Target: agmatinase from an Aerophobetes bacterium.

Target sequence: MNSENEMRSSPENPYILSFADLPPHLRDPEKSLVRIIPVPYEATVSYKGGTKEAPLAVIQASANLELWDEELSTQPCRVGISTFPPLKCSSAGPKATLTKIYEYVKENLIPDRFYVFIGGEHSITPGIVKAFSEKYPSVSVLQLDAHADLRNRYEGSFYNHACVMRRVAEYVVSFAQLGIRSLSQEEALYLRKNNIPHQTSLQILQSDKWKEIVDEKLSQVVYLTIDLDVLDPSIMPSVGTPEPGGLTWHKILEIIRYTASCKKIVGVDVVELSPIPGIVAPDFLVAKLIYKIIGYKFFKNDL

Starting binder sequence: RRFRFNDDDPDDEALDNDPDYQPFGDDDPDGRETIRERRRRAREAEDAEQARLAEYEARGLSPEERELAEIRRQ

Backbone model:
């Protein structure tokens, strides 16, 4: 028997560390449509560290979410949201870590479930995407990011955060980038040479042409990777490389909502949060962002 | 028109031949699929996906009916 009144843990009683602190019948991994996978990996950063603390900070903050979504007029948690133990990462270096992430995700992907990965560094994404590309051979990637991450090699490595999308490009049929406002000459030349679909943060603020990129440049099956530095530092200061002139809360929601309305989003990662002690709003922002994504994935017909 | 990488991208060939680059997740370098081979397989899968979507549209399937058909195909 499952009682809908079973005790929900609270910030003062953290015996149960699961996303949104749901009652047992809404967090059972066998019944839940959503699977939260914490990936607390941090090895390669350009500016500010701390991303390995992000999954716990986000999950703790999520206990304070109100479960009613005023936009969708429902409680998205009713699809069930299970939270998995943190993925174990390798100390043998980034290549070994990507291999372990890939093997874990490959073994854990099952049809008809929605996966949310909470990073960690963006450098985890190629391991996840490789596994998704084997399950969904036509998968494309939508990257929301201030940075292009298109270096082939950076500081002696093919696998750090600056190289993420060059590695992803090895596995996917297509990808597109939204929110770009910081890149090297090498990356700009790569974008131009390959005609990679993208829009800068300025272009996104000036028009809705990013919708054409989502509609026309991505395949039907999409993996969504969200580097939180795509957001303006005024609302998301808790990142390693804050870049001014970023997206607002409502703009990132509009992009995700639109994408969910016309594409099948099969997985998402949210990466690069570096919690700042005493500043809780960014941690809560990420928790609420994840909850909104779940809402748009499963309740897009209510829009 | 849909974005796709070119089959003959010199950057992919240079990477496949770079002695310093060892792809993650593959323990057998002699049996490793090249980037070009992976892209061809992905393109074939996308073409198959597009053919299925066109069939669903021609049959007038609702979004819910299309989702169910995809689940049953898997």
């Amino acid at each position: 028997m499952n009682s809908e009144n079973e005790m929900r843990s609270s910030p003062e009683n953290p015996y149960i560390l699961s996303f949104a602190d749901l009652p047992p019948h809404l967090r059972d991994p066998e019944k839940s449509l959503v699977r939260i996978i914490p990936v607390p990996y941090e090895a390669t950063v350009s500016y500010k560290g701390g991303t390995k603390e992000a999954p716990l900070a986000v999950i703790q903050a999520s206990a304070n979410l109100e479960l009613w979504d005023e936009e969708l007029s429902t409680q998205p948690c009713r699809v069930g949201i299970s939270t998995f133990p943190p993925l174990k990462c390798s100390s043998a270096g980034p290549k070994a870590t990507l291999t372990k992430i890939y093997e874990y995700v490959k073994e854990n992907l099952i049809p008809d479930r929605f996966y949310v990965f909470i990073g960690g560094e963006h450098s985890i994404t190629p391991g996840i995407v490789k596994a998704f590309s084997e399950k969904y051979p036509s998968v494309s990637v939508l990257q929301l990011d201030a940075h292009a991450d298109l270096r082939n090699r950076y500081e002696g490595s093919f696998y750090n955060h600056a190289c993420v999308m060059r590695r992803v490009a090895e596995y996917v049929v297509s990808f597109a980038q939204l929110g770009i406002r910081s890149l090297s000459q090498e990356e700009a030349l790569y974008l131009r040479k390959n005609n990679i679909p993208h829009q800068t943060s300025l272009q996104i603020l000036q028009s809705d042409k990013w919708k054409e990129i989502v509609d026309e440049k991505l395949s039907q099956v999409v993996y969504l990777t969200i580097d939180l530095d795509v957001l303006d530092p005024s609302i998301m200061p808790s990142v390693g490389t804050p870049e001014p002139g970023g997206l607002t809360w409502h703009k990132i929601l509009e992009i995700i909502r639109y994408t969910a309305s016309c594409k099948k989003i099969v997985g998402v990662d949210v990466v690069e949060l570096s919690p700042i002690p005493g500043i809780v709003a960014p941690d809560f922002l990420v928790a609420k962002l994840i909850y909104k994504i779940i809402g748009y994935k499963f309740f897009k017909n209510d829009l | 028109r849909r974005f796709r990488f070119n089959d003959d991208d010199p950057d992919d060939e240079a990477l496949d031949n770079d002695p310093d680059y060892q792809p993650f997740g593959d323990d057998d370098p002699d049996g490793r699929e090249t980037i070009r081979e992976r892209r061809r397989r992905a393109r074939e899968a996308e073409d198959a996906e597009q053919a299925r979507l066109a069939e669903y549209e021609a049959r007038g399937l609702s979004p819910e009916e299309r989702e169910l058909a995809e689940i049953r195909r898997q």

All structures and outcomes below came from computational prediction, and no binding was measured.

## Trial 1: R1Q+Q74N

At the binder's two ends, R1 hydrogen-bonded through its backbone to target K217, and Q74 grazed target P111 and Y136. Basically, R1Q+Q74N left predicted binding about where it was. Q1 kept the backbone bond, which needs no particular side chain, and N74 gave up only marginal contacts. The starting design remained the incumbent.

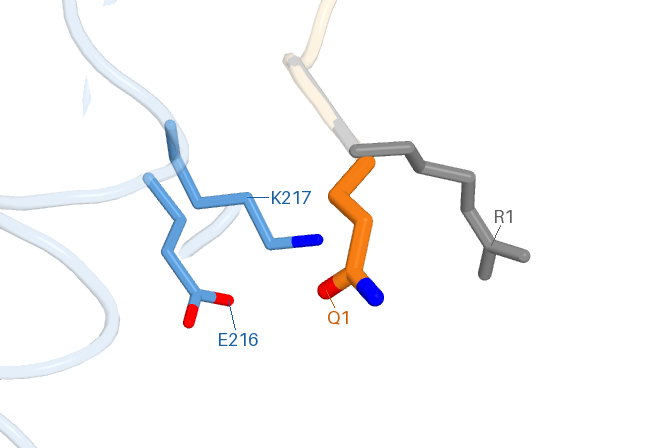
R1Q beside target E216 and K217, with the old side chain in gray, the new one in orange and target residues in blue. Each close-up shows one of several predicted models, with close polar atoms joined by dashes; only those that persist from model to model count as bonds in the text.

## Trial 2: Q22V

Binder loop residue Q22 made backbone hydrogen bonds to target K95 and Y159. In the presence of Q22V, modelled binding appeared essentially unaffected. Valine preserved these bonds and leaned against K95, suggesting that the backbone mattered most here. The edit was not kept.

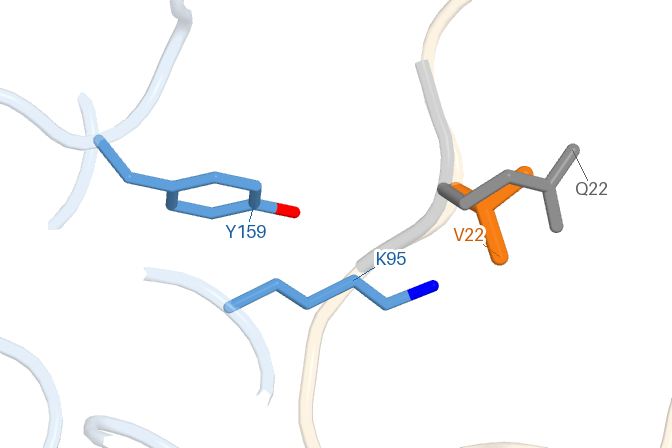
Q22V with target K95 and Y159.

## Trial 3: L53Y

L53, in the binder's second helix, rested against target Q220. Here's what L53Y did: it raised predicted affinity. Tyrosine kept the contact, and its broad ring may have covered the glutamine better. Nearby, binder E49 gained a hydrogen bond to the backbone of target V221. This design became the incumbent.

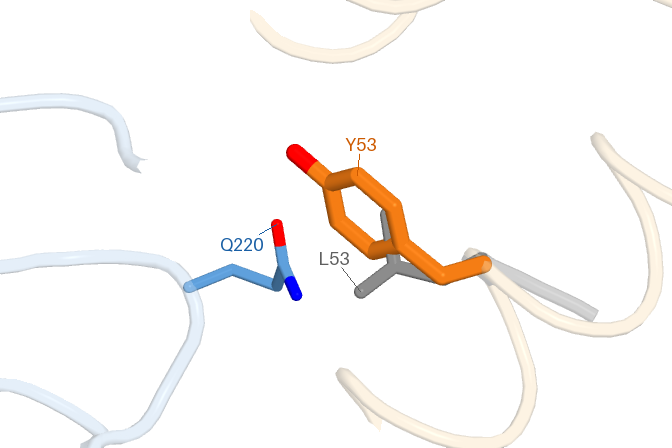
L53Y with target Q220.

## Trial 4: F24E+R39K

Binder F24 occupied a pocket lined by target L98, Y102, P126, G127, K130, Y159 and Y171. R39, in helix 2, hydrogen-bonded to the backbone of target A169. Basically, F24E+R39K pushed predicted binding downward.

E24 touched L98 and hydrogen-bonded to K130 and Y171 but lost most of the ring's packing, while K39 lost the A169 bond. A charge probably suited this largely nonpolar pocket poorly, though either edit could have contributed. Both were dropped.

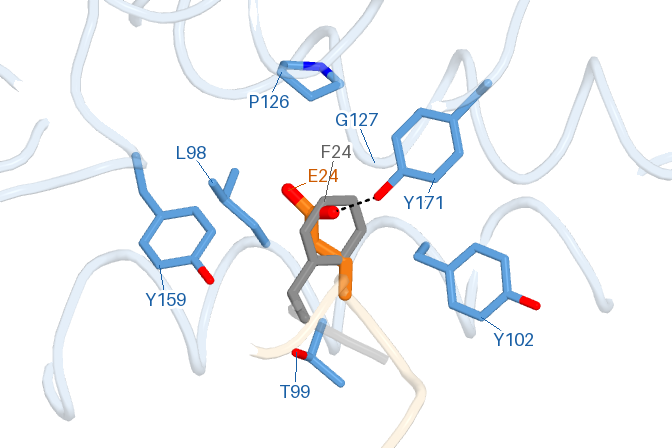
F24E among target L98, Y102, P126, G127, Y159 and Y171.

## Trial 5: F5L+E67D

F5, in the binder's opening loop, lay against target A169, F175 and N194; E67, in helix 3, had no stable contact. In the presence of F5L+E67D, modelled binding appeared enhanced, and both edits joined the incumbent.

L5 nestled against target A169 and V172 through F175, with a backbone-to-backbone hydrogen bond to V173. D67 only brushed target K264. The smaller leucine may have let the loop settle closer, although neither edit was tested alone.

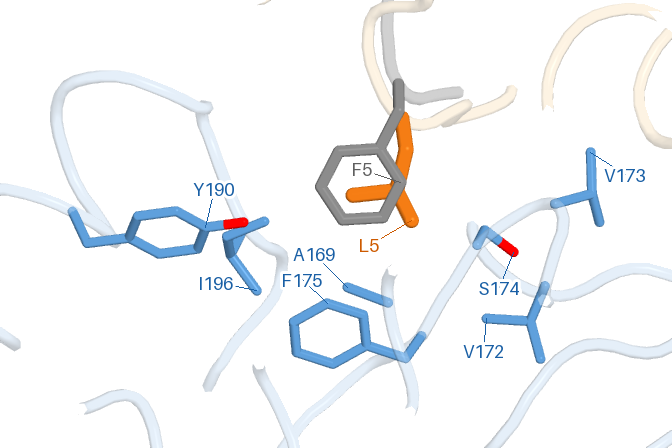
F5L with target A169, V172, V173, S174 and F175.

## Trial 6: A45N

A45, in binder helix 2, sat against target P137 and S138. Here's what A45N did: it sharply lowered predicted affinity. N45 retained only P137, and binder E49 lost its bond to target V221. The larger, polar side chain likely fitted badly where the helix ran close to the target. Alanine stayed.

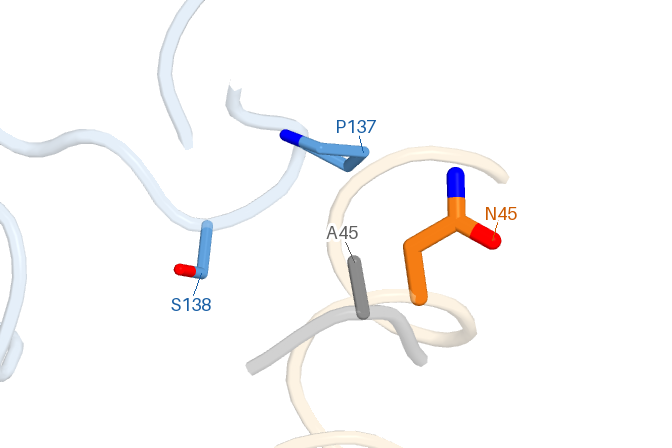
A45N with target P137 and S138.

## Trial 7: D20L+E70M

Binder loop residue D20 formed a salt bridge with target R153, and E70, in helix 3, grazed target K264. Basically, D20L+E70M drove predicted binding far downward.

L20 hardly reached target R153 or F158, M70 had no lasting contact, and binder A45 and E49 lost some of their hold around target S138. Removing acids near basic target residues was a plausible cause, but the two effects could not be separated. Neither edit was kept.

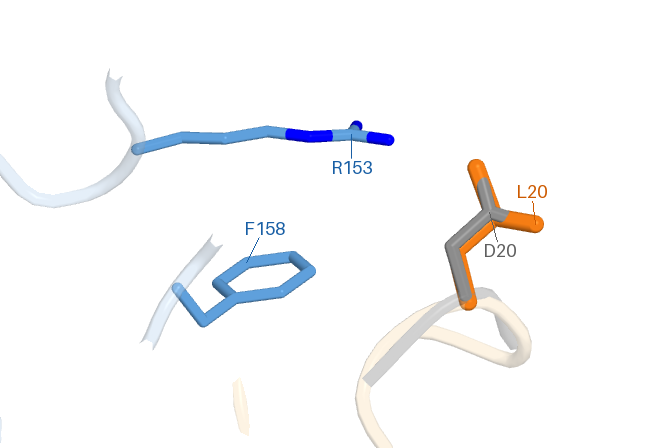
D20L with target R153 and F158.

## Trial 8: R4Q+D9Y+D18S+E46Y

In the binder's loops, R4 touched target V173, D9 paired with target K193, and D18 skimmed target F158. E46, in helix 2, lay against target V173 and S219. In the presence of all four edits, modelled binding appeared about the same.

Y9 traded the salt bridge for packing against target A169, F175 and I196, while Y46 kept the glutamate's partners. Q4 and S18 made no stable contacts. Gains and losses may have cancelled, and the incumbent stood.

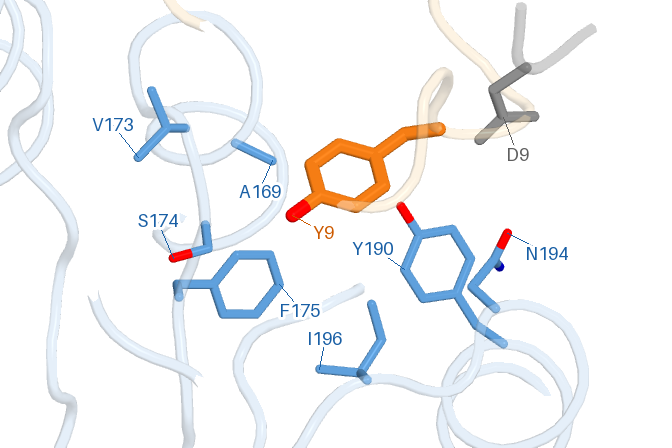
D9Y with target A169, F175 and I196.

## Trial 9: F24L+R39H

Binder F24 still filled the pocket around target L98 and P126, and R39 still bonded to the target's A169 backbone. Here's what F24L+R39H did: it raised predicted affinity, giving a new incumbent.

L24 contacted target K95, L98, P126, K130 and Y159, so an aromatic ring was evidently dispensable. H39 kept the A169 bond and added packing against target V173. Unlike the edits in trial 4, these preserved both a nonpolar pocket residue and that bond, which may explain the difference.

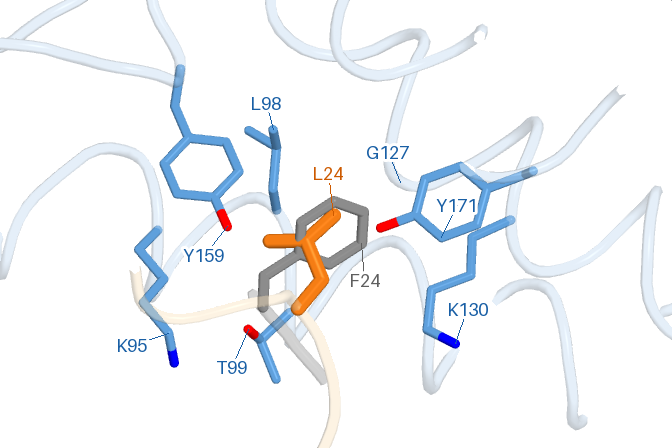
F24L among target K95, L98, K130 and Y159.

## Trial 10: Q22V+E49L

Binder Q22 touched target K95 and bonded through its backbone to Y159. E49, in helix 2, lay along target S219 and hydrogen-bonded to S138 and the backbones of Q220 and V221. Basically, Q22V+E49L pushed predicted binding downward.

V22 kept its contacts, but L49 could form none of the glutamate's side-chain bonds and scarcely met the target. Since Q22V alone had been neutral earlier, E49L was the likelier cause. The pair was discarded.

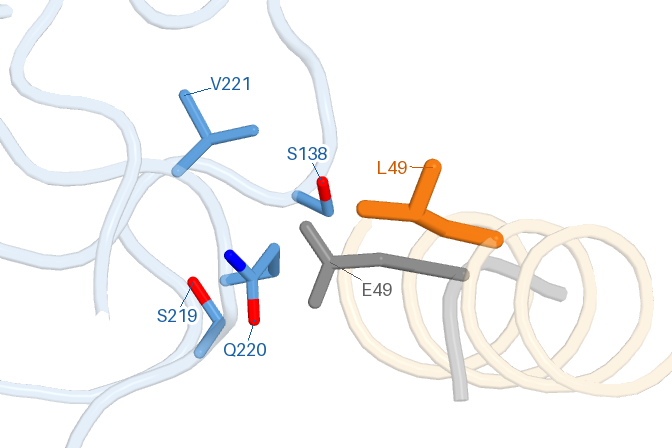
E49L with target S138, S219, Q220 and V221.

## Trial 11: R4Y+L24I+S62T+I71D

Binder R4 brushed target V173 and S174, and L24 sat in the L98 pocket. Loop residue S62 had no stable contact, and I71, in helix 3, grazed target K264. In the presence of these four edits, modelled binding appeared enhanced, and all were carried forward.

Y4 rested on V173, I24 reached target Y102 and G127 while leaving K95 and Y159, and T62 remained unengaged. D71 touched target D112 and formed a salt bridge with K264. Better nonpolar fit and the new charge pair could both have helped, but no edit was isolated.

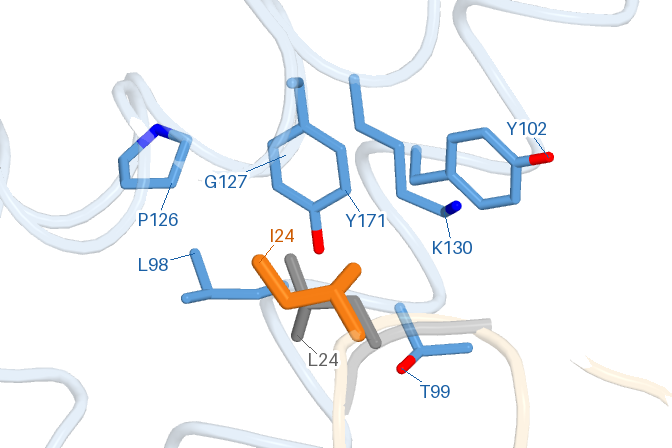
L24I among target L98, Y102, P126, G127 and K130.

## Trial 12: L15W+R38H

L15, in binder helix 1, lay against target F158 and E170. R38, in helix 2, held E170 by a salt bridge and a bond to its backbone, and touched target Y171. Here's what L15W+R38H did: it lowered predicted affinity.

W15 made no stable contact, perhaps being too bulky, and H38 retained only Y171. Shorter and mostly uncharged, histidine probably could not replace arginine's grip on E170. The incumbent was unchanged.

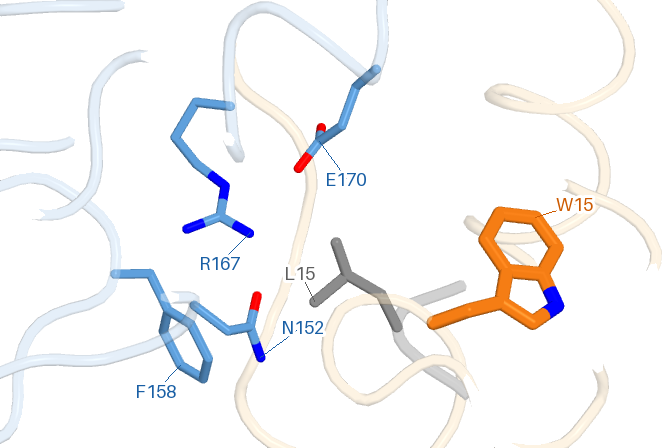
L15W with target F158 and E170.

## Trial 13: D11A+A42F+E49R+E70D

Binder D11, in helix 1, paired with target K193. In helix 2, A42 touched target V173 and E49 held its hydrogen bonds around target S138, while E70 now leaned on target K264. Basically, the four edits sent predicted binding steeply downward.

A11 lost the salt bridge, R49 kept only packing against target Q220, and D70 lost contact. F42 spread over target S133, P137 and Y171 through V173, but the lost polar interactions may have outweighed that, or the ring may have crowded the helix. None was kept.

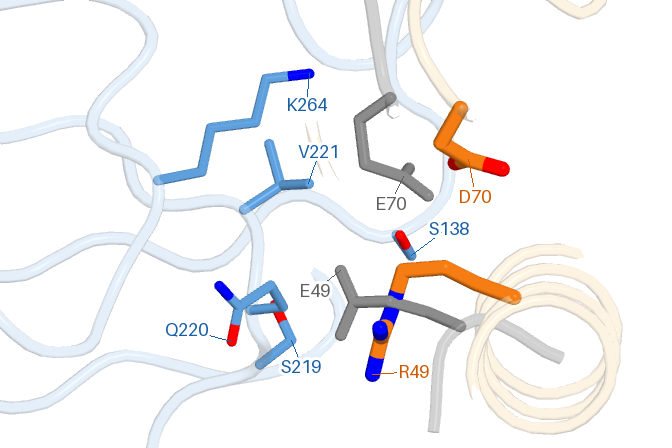
E49R and E70D with target S138, S219, Q220, V221 and K264.

## Trial 14: R38T+Y53R

Binder R38 gripped target E170 and touched Y171, while Y53 covered target Q220. In the presence of R38T+Y53R, modelled binding appeared diminished.

T38 hardly reached either partner, echoing the loss of the E170 bonds with histidine. R53 still met Q220 but brought a positive charge close to target K264. Lost attraction and new repulsion may both have counted, and the edits were dropped.

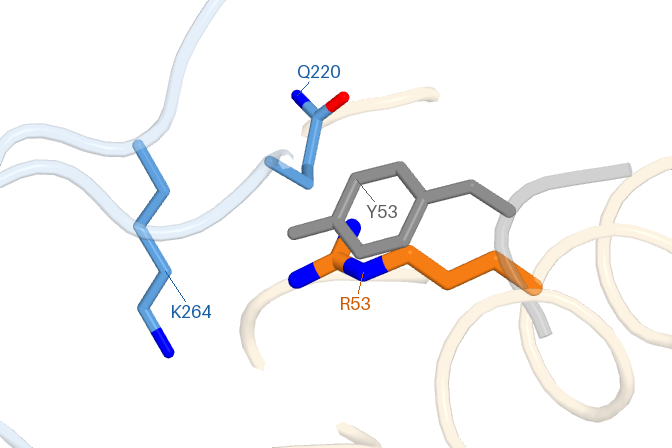
Y53R with target Q220 and K264.

## Trial 15: E49Q+D71K

Binder E49 bonded to target S138, Q220 and V221, and D71 paired with target K264. Here's what E49Q+D71K did: it lowered predicted affinity.

Q49 kept the S138 and Q220 bonds but lost V221 and the packing against S219. K71 switched to a salt bridge with target D112, while binder E64 and D67 lost packing against target K300 and K264, respectively. Both sites may have favored an acid, though their effects were not separated. Neither edit was retained.

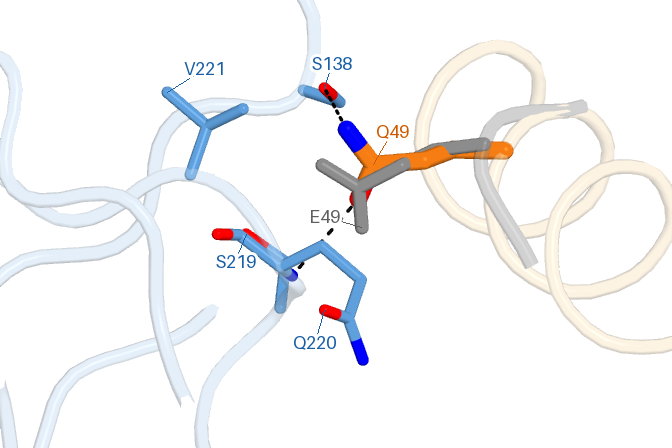
E49Q with target S138, S219, Q220 and V221.

## The final design

The best design came from trial 11 and carried R4Y+F5L+F24I+R39H+L53Y+S62T+E67D+I71D relative to the start. It was predicted to bind far better than the starting design, with a confidently modelled interface.

Final binder sequence: RRFYLNDDDPDDEALDNDPDYQPIGDDDPDGRETIRERHRRAREAEDAEQARYAEYEARGLTPEERDLAEDRRQ

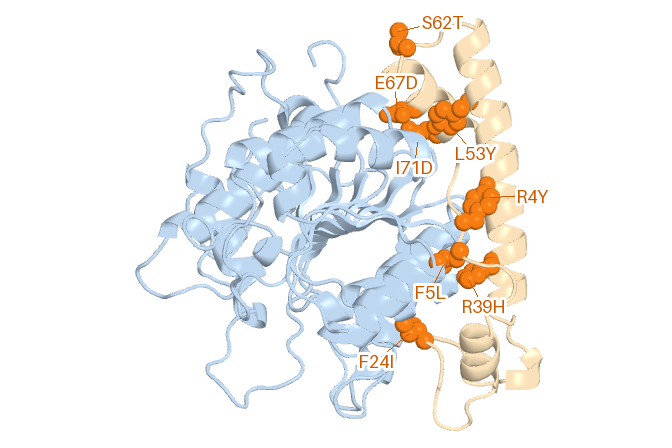
The final complex, with the target in pale blue, the binder in pale orange and side chains that differ from the start as orange spheres.

## What the target wants

The predictions favored nonpolar side chains in two places: leucine at binder position 5, beside target A169, V173 and F175, and isoleucine or leucine at 24, in the pocket around target L98 and P126. Binder F3, L15 and Y21 supplied further packing, while Y4 and H39 met target V173.

Along binder helix 2, the favored set was arginine at 38 for target E170, a small alanine at 45 against P137 and S138, glutamate at 49 for S138 and the Q220–V221 backbone, and tyrosine at 53 over Q220. Acids at binder 11, 20, 70 and 71, facing target K193, R153 and K264, were also favored. Binder positions 1 and 22 bonded through the backbone and tolerated the replacements tried.

The predictions argued against asparagine at binder 45, replacing R38 or E49, glutamate at 24, tryptophan at 15, and positive charge near target K264. Only the preferences for Y53 and A45 rested on single edits; the others were inferred from combinations and contacts.